# Substitutions in a minibinder against a DUF306 protein

The starting design is a 73-residue minibinder that lays one strand against its target, a DUF306 domain-containing protein from Gammaproteobacteria, with further contacts on either side.

Target sequence: MNKFLISMLFAVVSISLAYAKNVAPQFSDYPVKAVYTGKTAKLDLSDPSANMFRTRLRDALTQKPDFAGEYVTTMWGCGGGCRVYSFVNKRTGQLLADGFGGEERTEDVIATRPNSRLLVTQEEHMDQNYTVDKVTTRFYVLEKNRFKLLKTITQPTSKTQ

Starting binder: QEISYKKGKATVKLTKEQRKKSALAVEVVYTYKDKDGKEKSKSTPVIIFISAKKSTATFYVPKTATDIELFIQ

Here is the predicted structure of the unmutated complex.
């Protein structure tokens, strides 16, 4: 078999293996140097949202970081099944200006890690009978205090035949 | 791996190494009933997403699914 045919076979296999290996962004791809273990800052009330939800956010500040080294993930209801996801910084007491949820955003945060800037959300889609028929999973990275969308994966839930 | 299921959702226990990942690419095989009530088998690729706070993960199967098997790819 000539070298050209062997080379083309290796290229095809390599592409397939790389594609399968990279099915989703991984938490280890977006590390932080260290998880914050210092003194917890007081909640910074200069943000009106932080002041409005101060009881919830002060409670969150009692917990260990669960996201991107310094953040605690918190969630609260906003009426009618609405959920808001916010992130408070234990080092600074500041509420991250970016978040998820609200009436126009039906994503739920499903995964974070204390030592990673990667964050994963899911959104369930319903059919006419209010049965979930598709799930959209989104992968974000925290960069410069904002979430950047890395990948979206939508799968049917097995509503088949 | 151990799988339990409840109408429309299956749950799998994760190994320590799997819990470090964000997702698993798997093949799911199951028996289900079609709209005419006939038993059929399906094998389908599925991506399972790993939650932050659980040693388990869930994935969707038909509500009539039985004999659910999962094969890591």
């Amino acid at each position: 078999m000539n070298k050209f045919l062997i080379s083309m076979l290796f290229a095809v296999v390599s592409i397939s293996l790389a594609y399968a290996k990279n099915v989703a962004p991984q938490f280890s791809d977006y590390p932080v140097k260290a998880v914050y273990t210092g003194k917890t800052a007081k909640l910074d009330l200069s943000d009106p949202s932080a002041n409005m939800f101060r009881t919830r956010l002060r409670d969150a500040l009692t917990q260990k970081p669960d996201f991107a080294g310094e953040y605690v993930t918190t969630m609260w209801g906003c009426g009618g099944g609405c959920r808001v996801y916010s992130f408070v910084n234990k080092r600074t007491g500041q509420l991250l200006a970016d978040g998820f949820g609200g009436e126009e955003r039906t994503e739920d945060v499903i995964a974070t890690r204390p030592n990673s800037r990667l964050l994963v959300t899911q959104e369930e889609h319903m059919d006419q009978n209010y049965t979930v028929d598709k799930v959209t999973t989104r992968f974000y990275v925290l960069e410069k205090n904002r979430f950047k969308l890395l990948k979206t994966i939508t799968q049917p839930t097995s509503k088949t035949q | 791996q151990e799988i339990s299921y409840k109408k429309g959702k299956a749950t799998v226990k994760l190994t320590k190494e799997q819990r470090k990942k964000s997702a698993l690419a798997v093949e799911v095989v199951y028996t289900y009933k079609d709209k005419d009530g006939k038993e059929k088998s399906k094998s389908t690729p599925v991506i399972i997403f790993i939650s932050a706070k659980k040693s388990t993960a869930t994935f969707y199967v038909p509500k009539t699914a039985t004999d659910i098997e999962l094969f890591i790819q």

On that fourth strand, binder Ile47 rests against target Val23, Ile153 and Gln155, while binder Phe49 meets target Thr137, Phe139 and Ile153. The binder's Ser22 hydrogen bonds to a target loop at Pro25 and Gln26, and its Tyr60 and Pro62 lie against target Thr157 and Ser158, respectively.

All structures and effects here are predicted by a model, and none has been checked by experiment. Each design is compared with the reference, the best design up to that point.

## Design 1

Do lysine 20 to glutamate and alanine 52 to glycine together make a better, worse or equivalent binder?

A better one, by prediction, and this becomes the reference. In the binder's helix, Glu20 grazes target Phe27, as lysine does, and also Arg113, whose positive charge may suit it. Loop residue 52 gives up packing against target Ala111 and Thr112 for a light touch on Arg113, and binder Val61 loses its backbone hydrogen bond to target Ser158. Neither substitution can be credited alone.

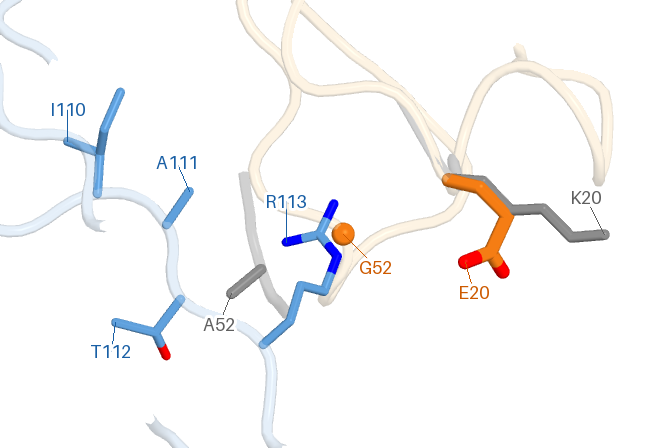
Lysine 20 to glutamate and alanine 52 to glycine, with old side chains gray, new ones orange, and target Ile110, Ala111, Thr112 and Arg113 blue. The close-ups each come from a single predicted structure, whose polar contacts are dashed; the description keeps to bonds found in a majority of the models.

## Design 2

In what direction, if any, does tyrosine 60 to glutamine move binding?

Downward, in the model. On the fifth strand, Tyr60 lies against target Val135 and Thr157, and its backbone hydrogen bonds to Ser158. Glutamine reaches target Lys159 instead, and binder Ala25 loses contact with target Val23. A flexible amide probably cannot replace the ring's broad surface.

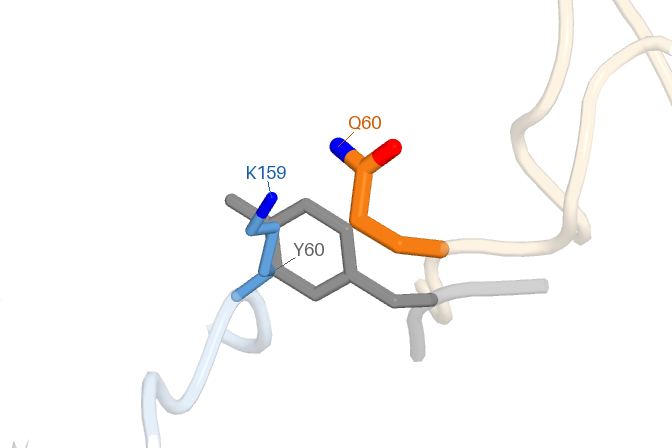
Tyrosine 60 to glutamine near target Lys159, with the old binder laid onto the new pose.

## Design 3

Would a tyrosine 60 to asparagine variant bind better or worse than the reference?

Worse; predicted binding drops, and Tyr60 stays. Asparagine bonds to the backbone of target Ser158 and touches Gln161, but leaves Val135 and Thr157. The binder shifts, its Ala25 trading target Val23 for Ala20 and its Glu27 bonding to target Ser16. These new contacts apparently do not make up for the ring.

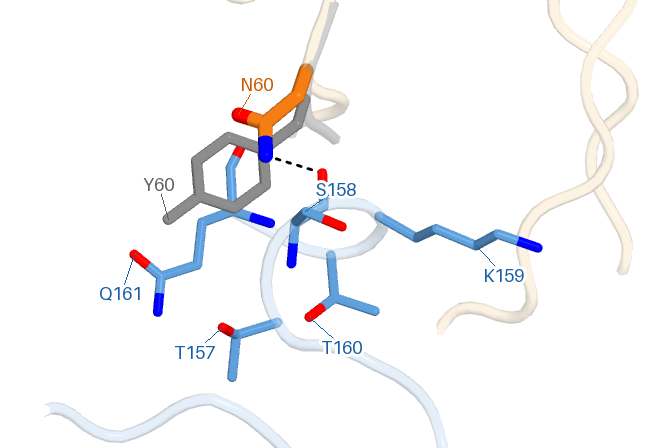
Tyrosine 60 to asparagine beside target Thr157 through Gln161, with the old binder overlaid on the new pose.

## Design 4

Is the binder better, worse or equivalent with serine 22 to valine?

It is predicted to be far worse. From its loop, Ser22 hydrogen bonds to target Gln26 and the backbone of Pro25, and leans on Phe27. With valine, the model finds no reliable placement for the binder. Valine has no hydroxyl and adds branched bulk, so it likely disrupts this polar network.

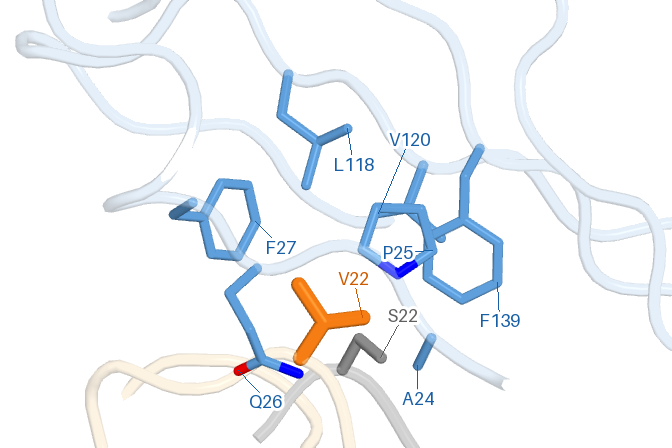
Serine 22 to valine among target Pro25, Gln26, Phe27 and Phe139.

## Design 5

Which way, if any, does tyrosine 32 to serine move binding?

Predicted binding stays about level, and the reference is unchanged. Neither side chain at this third-strand position keeps a steady contact with the target, which may be why the ring is dispensable.

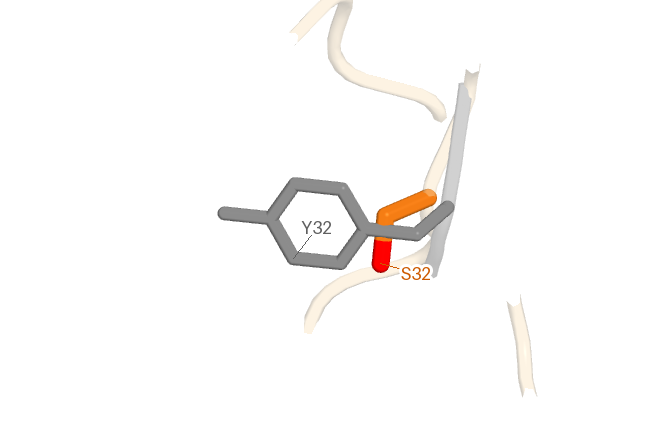
Tyrosine 32 to serine, with the old binder laid onto the new pose and no target residue close enough to draw.

## Design 6

Should someone ordering tyrosine 32 to phenylalanine expect better or worse binding?

Far worse, according to the model. Position 32 still has no lasting target contact, yet the binder shifts and its Ala25 leaves target Val23. Tyrosine and serine share a hydroxyl that might matter within the binder, but the contacts do not explain so large a drop.

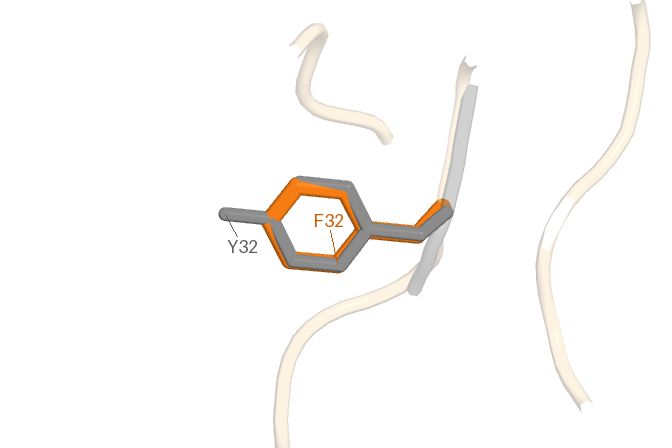
Tyrosine 32 to phenylalanine, with the old binder overlaid on the new pose and no target residue in range.

## Design 7

How does alanine 23 to proline rate: better, worse or equivalent?

Far worse in the prediction, with no dependable binding arrangement. Ala23, on the third strand, only brushes target Ala24 and Gln26. Proline removes a backbone hydrogen bond donor and constrains the chain, which could distort the strand or misplace the binder's neighboring Ser22.

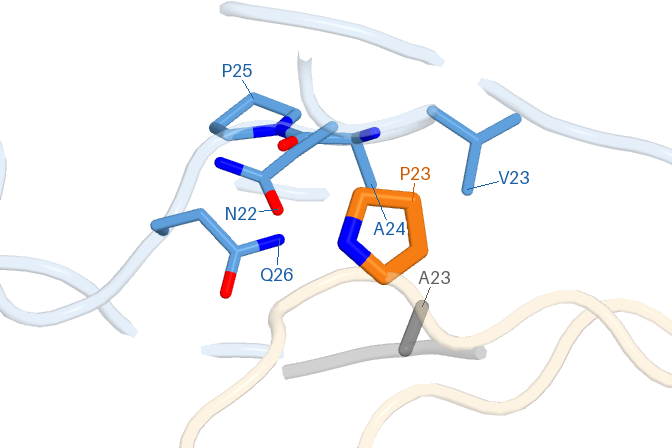
Alanine 23 to proline, laid onto the earlier pose beside target Asn22 through Gln26.

## Design 8

Where does phenylalanine 49 to tryptophan take binding?

Sharply downward, by prediction. Phe49 fits against a largely nonpolar patch formed by target Thr137, Phe139 and Ile153, whereas the tryptophan variant cannot be placed with confidence. The double ring is probably too large for that space.

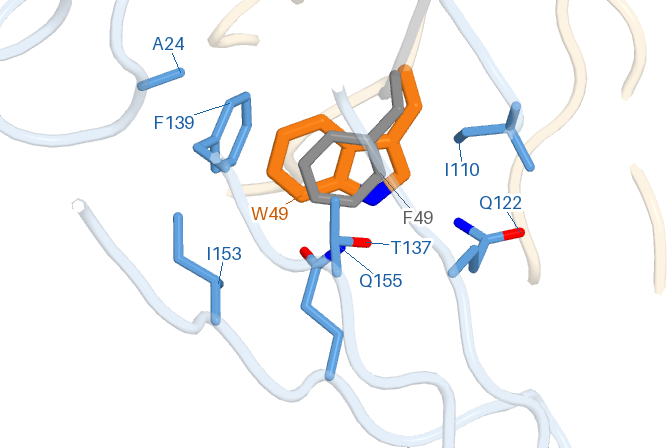
Phenylalanine 49 to tryptophan among target Ile110, Gln122, Thr137, Phe139 and Ile153.

## Design 9

Would a variant pairing serine 22 to leucine with isoleucine 47 to phenylalanine bind better or worse?

Far worse; computed binding falls, and the binder's position becomes uncertain. Leucine cannot reproduce serine's side-chain hydrogen bonds to the target loop. In the reference, Ile47 contacts target Val23 and Ile153 and bonds through its backbone to Gln155. This pair alone cannot show what each substitution contributes.

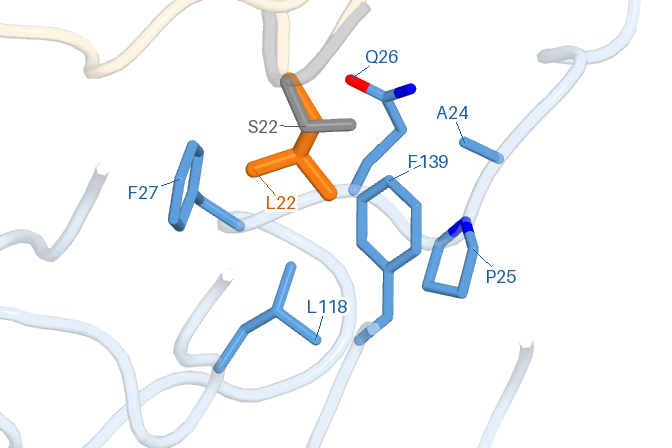
Serine 22 to leucine, laid onto the earlier pose near target Pro25, Gln26 and Phe27.

## Design 10

Does proline 62 to glutamine give a better, worse or equivalent binder?

A far worse one, the model says. Loop residue Pro62 sits against target Ser158, while glutamine only skims Thr160. The binder moves: its Ile3, Val12 and Lys21 find target Ile15, Leu17 and Tyr19, but its Ala25 and Tyr60 lose target Val23 and Thr157. The longer side chain may fit poorly in the original arrangement.

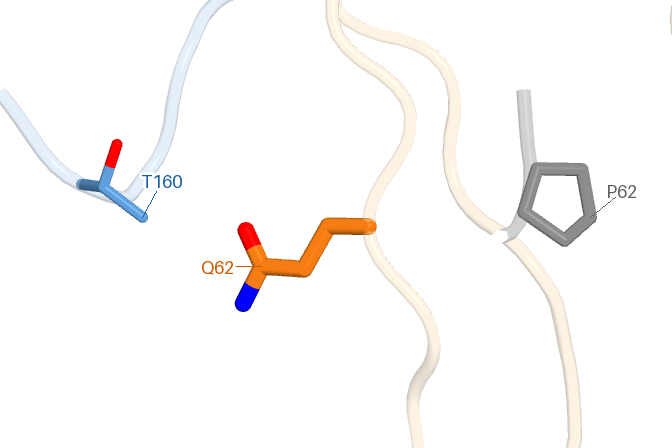
Proline 62 to glutamine near target Thr160, with the old binder laid onto the new pose.

## Design 11

In what direction, if any, do valine 46 to threonine and glycine 52 to isoleucine move binding?

Steeply downward in the model, which settles on no convincing complex. Val46 on the fourth strand lightly touches target Gln155, as Gly52 does target Arg113. Added polarity in the strand or bulk in the loop could be responsible; these slight contacts do not decide it.

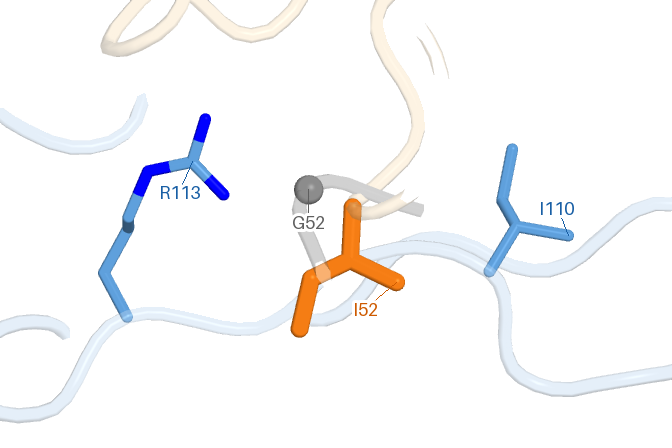
Glycine 52 to isoleucine near target Ile110 and Arg113.

## Design 12

Does a variant with serine 22 to asparagine and phenylalanine 49 to methionine bind better or worse than the reference?

Far worse, by prediction, and without a trustworthy placement. Asparagine is polar but may be too long to copy serine's bonds to target Pro25 and Gln26. Methionine is nonpolar but offers no flat ring to target Phe139 and Ile153. Either or both could matter.

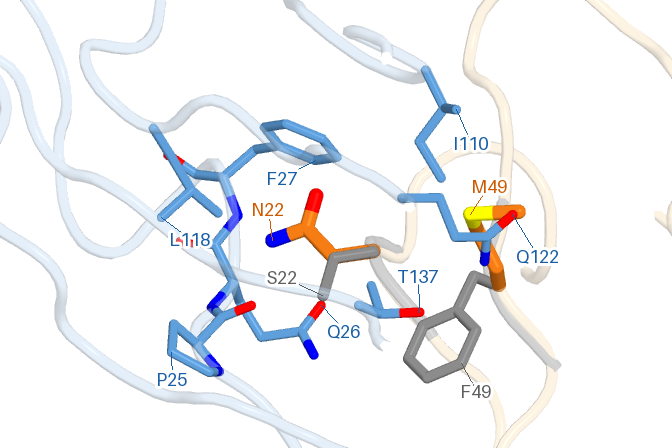
Serine 22 to asparagine and phenylalanine 49 to methionine, laid onto the earlier pose near target Pro25, Gln26, Phe27 and Thr137.

## Design 13

Are serine 22 to proline and serine 51 to lysine together better, worse or equivalent?

Far worse, as computed, with the binding arrangement unresolved. Proline lacks both the hydroxyl and the backbone amide hydrogen that serine can offer the target loop. Binder Ser51 bonds through its backbone to target Arg113, so lysine could bring like charges together. The two effects cannot be separated here.

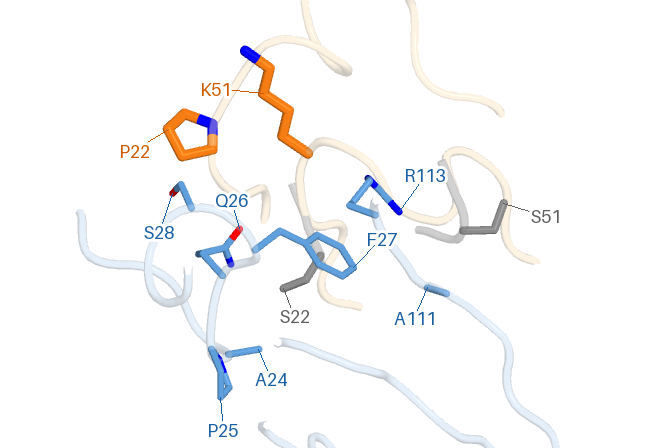
Serine 22 to proline and serine 51 to lysine, laid onto the earlier pose near target Pro25, Gln26, Ala111 and Arg113.

## Design 14

Which way, if any, does isoleucine 47 to phenylalanine move binding?

Upward, by prediction, and this design becomes the reference. Phe47 keeps the contacts with target Val23 and Ile153 and the backbone bond to Gln155, and also reaches target Asn22 and Ala24. The broader ring seems to cover this surface better, although binder Ala25 loses target Val23 and binder Ser51 loses its bond to target Arg113. This points to leucine as the likely problem in design 9.

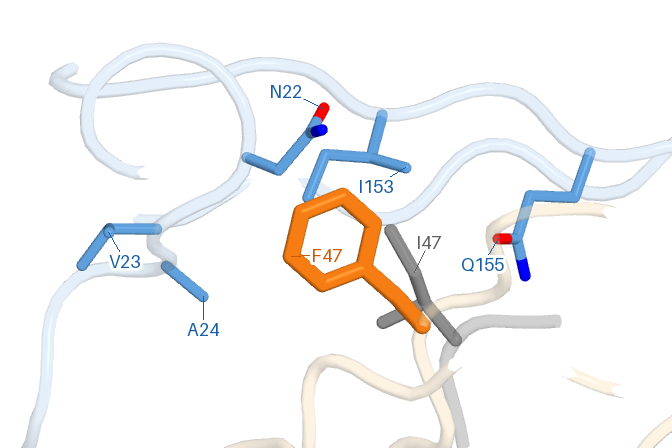
Isoleucine 47 to phenylalanine among target Asn22, Val23, Ala24, Ile153 and Gln155.

## Design 15

Should someone ordering serine 22 to threonine with tyrosine 60 to phenylalanine expect better or worse binding?

Worse; modelled binding drops, and neither is kept. Threonine preserves serine's hydrogen bonds and adds contact with target Phe139. Tyr60, in this reference, touches target Thr157 and Ser158 and bonds through its backbone to Gln161; phenylalanine keeps Thr157 but otherwise turns to target Pro156, with a bond between their backbones. The binder shifts, its Ser51 meeting target Ile110 and its Thr58 bonding to target Thr157. The contacts do not reveal which substitution is costly.

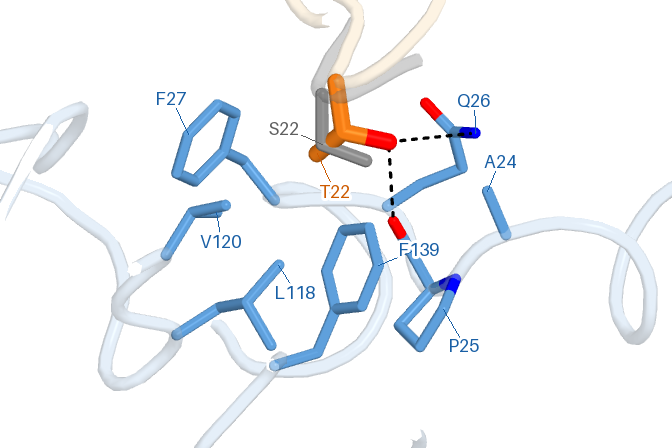
Serine 22 to threonine among target Pro25, Gln26, Phe27 and Phe139.

## Design 16

Do tyrosine 30 to arginine and phenylalanine 47 to alanine make a better, worse or equivalent binder?

A far worse one in the model, which cannot seat it reliably. Alanine removes the ring spanning target Asn22, Val23, Ala24 and Ile153, while arginine replaces a third-strand tyrosine that hydrogen bonds to target Gln161. Both are plausible causes.

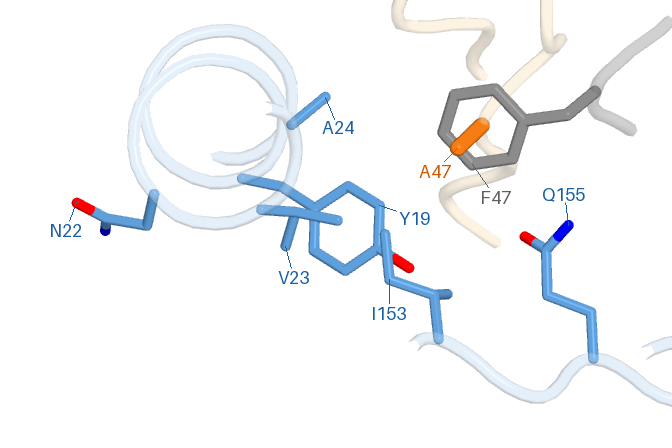
Phenylalanine 47 to alanine near target Asn22, Val23, Ala24 and Ile153.

## Design 17

In what direction, if any, does proline 62 to glutamate move binding?

Downward, as predicted, so the reference stands. Both side chains rest against target Gln161, but binder Tyr60 loses its backbone bond to that residue. As with glutamine, a long polar side chain seems ill suited to this loop.

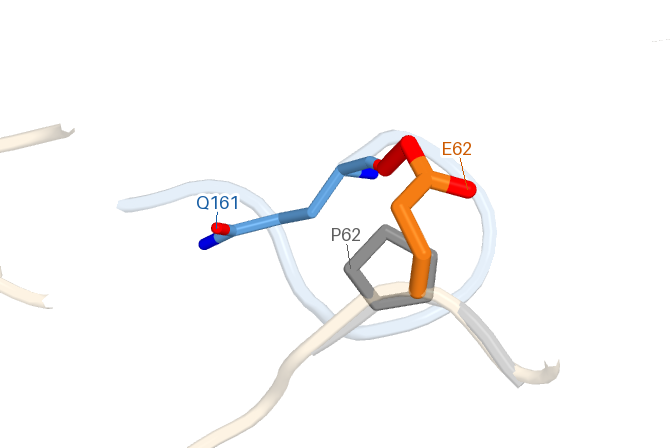
Proline 62 to glutamate beside target Gln161, with the old binder overlaid on the new pose.

## Design 18

Would a glycine 8 to alanine variant bind better or worse than the reference?

Far worse; expected binding falls and no well-defined complex emerges. Gly8 sits in a loop and only grazes target Ser158, so its contacts explain little. The loop may need backbone angles that favor glycine, or lack room for a methyl group.

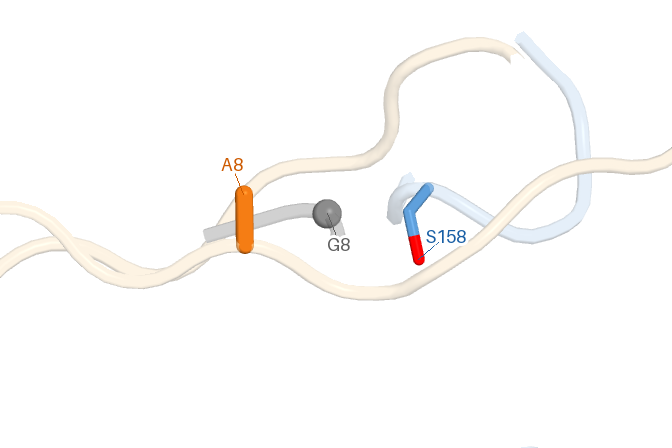
Glycine 8 to alanine, laid onto the earlier pose near target Ser158.

## Design 19

Is the binder better, worse or equivalent with proline 62 to alanine?

Better, by prediction, and it becomes the reference. Alanine keeps the contact with target Gln161, and binder Ser51 regains its backbone bond to target Arg113. Binder Tyr60 loses its bond to target Gln161 here too, so that loss alone is unlikely to explain design 17. Alanine may relax the loop without the length of glutamine or glutamate.

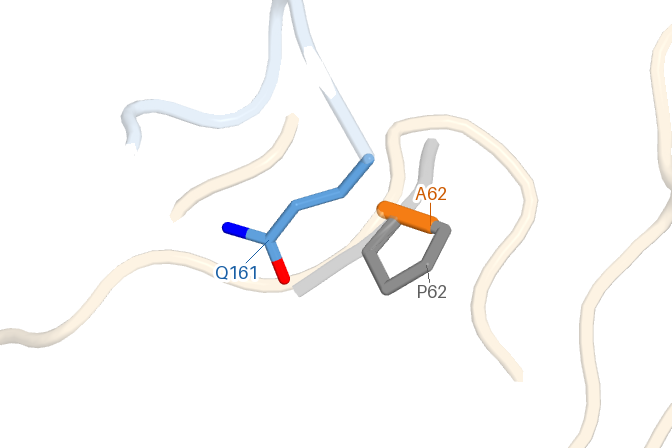
Proline 62 to alanine beside target Gln161.

## What does this target want from a binder?

Design 19 is the best overall, predicted to bind far better than the start and with a confidently modelled interface. It carries lysine 20 to glutamate, isoleucine 47 to phenylalanine, alanine 52 to glycine and proline 62 to alanine.

Final binder: QEISYKKGKATVKLTKEQREKSALAVEVVYTYKDKDGKEKSKSTPVFIFISGKKSTATFYVAKTATDIELFIQ

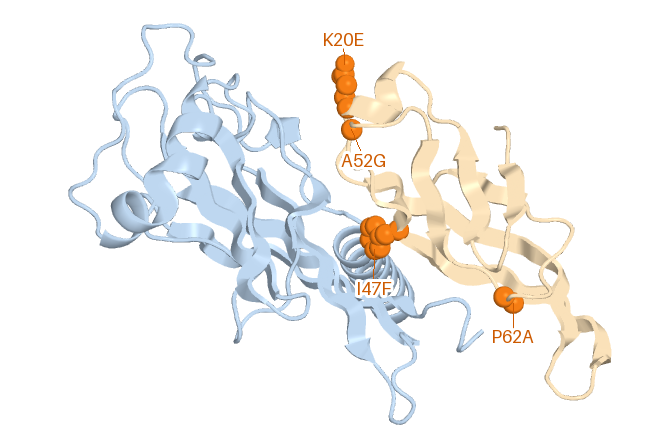
The final complex, with the target pale blue, the binder pale orange and side chains that differ from the start as orange spheres.

The predictions favor phenylalanine at binder positions 47 and 49, the first covering target Asn22 through Ala24 and Ile153, the second target Thr137, Phe139 and Ile153. Beside them, they favor the small hydroxyl side chain of binder Ser22, bonded to target Pro25 and Gln26. Along the target's tail, from Thr157 to Gln161, they prefer tyrosine at binder position 60 and a compact alanine at 62. Binder Tyr30 adds a hydrogen bond to target Gln161, and the backbones of binder Arg19 and Ser51 bond to target Arg113. The binder's Glu20 and Gly52 are supported only as a pair.

In the binder, the predictions disfavor tryptophan at 49, valine at 22, amide side chains at 60 and long polar ones at 62. They also argue against alanine at 8, proline at 23 and phenylalanine at 32, where small changes prove costly in the model even though the residues replaced make little or no contact with the target.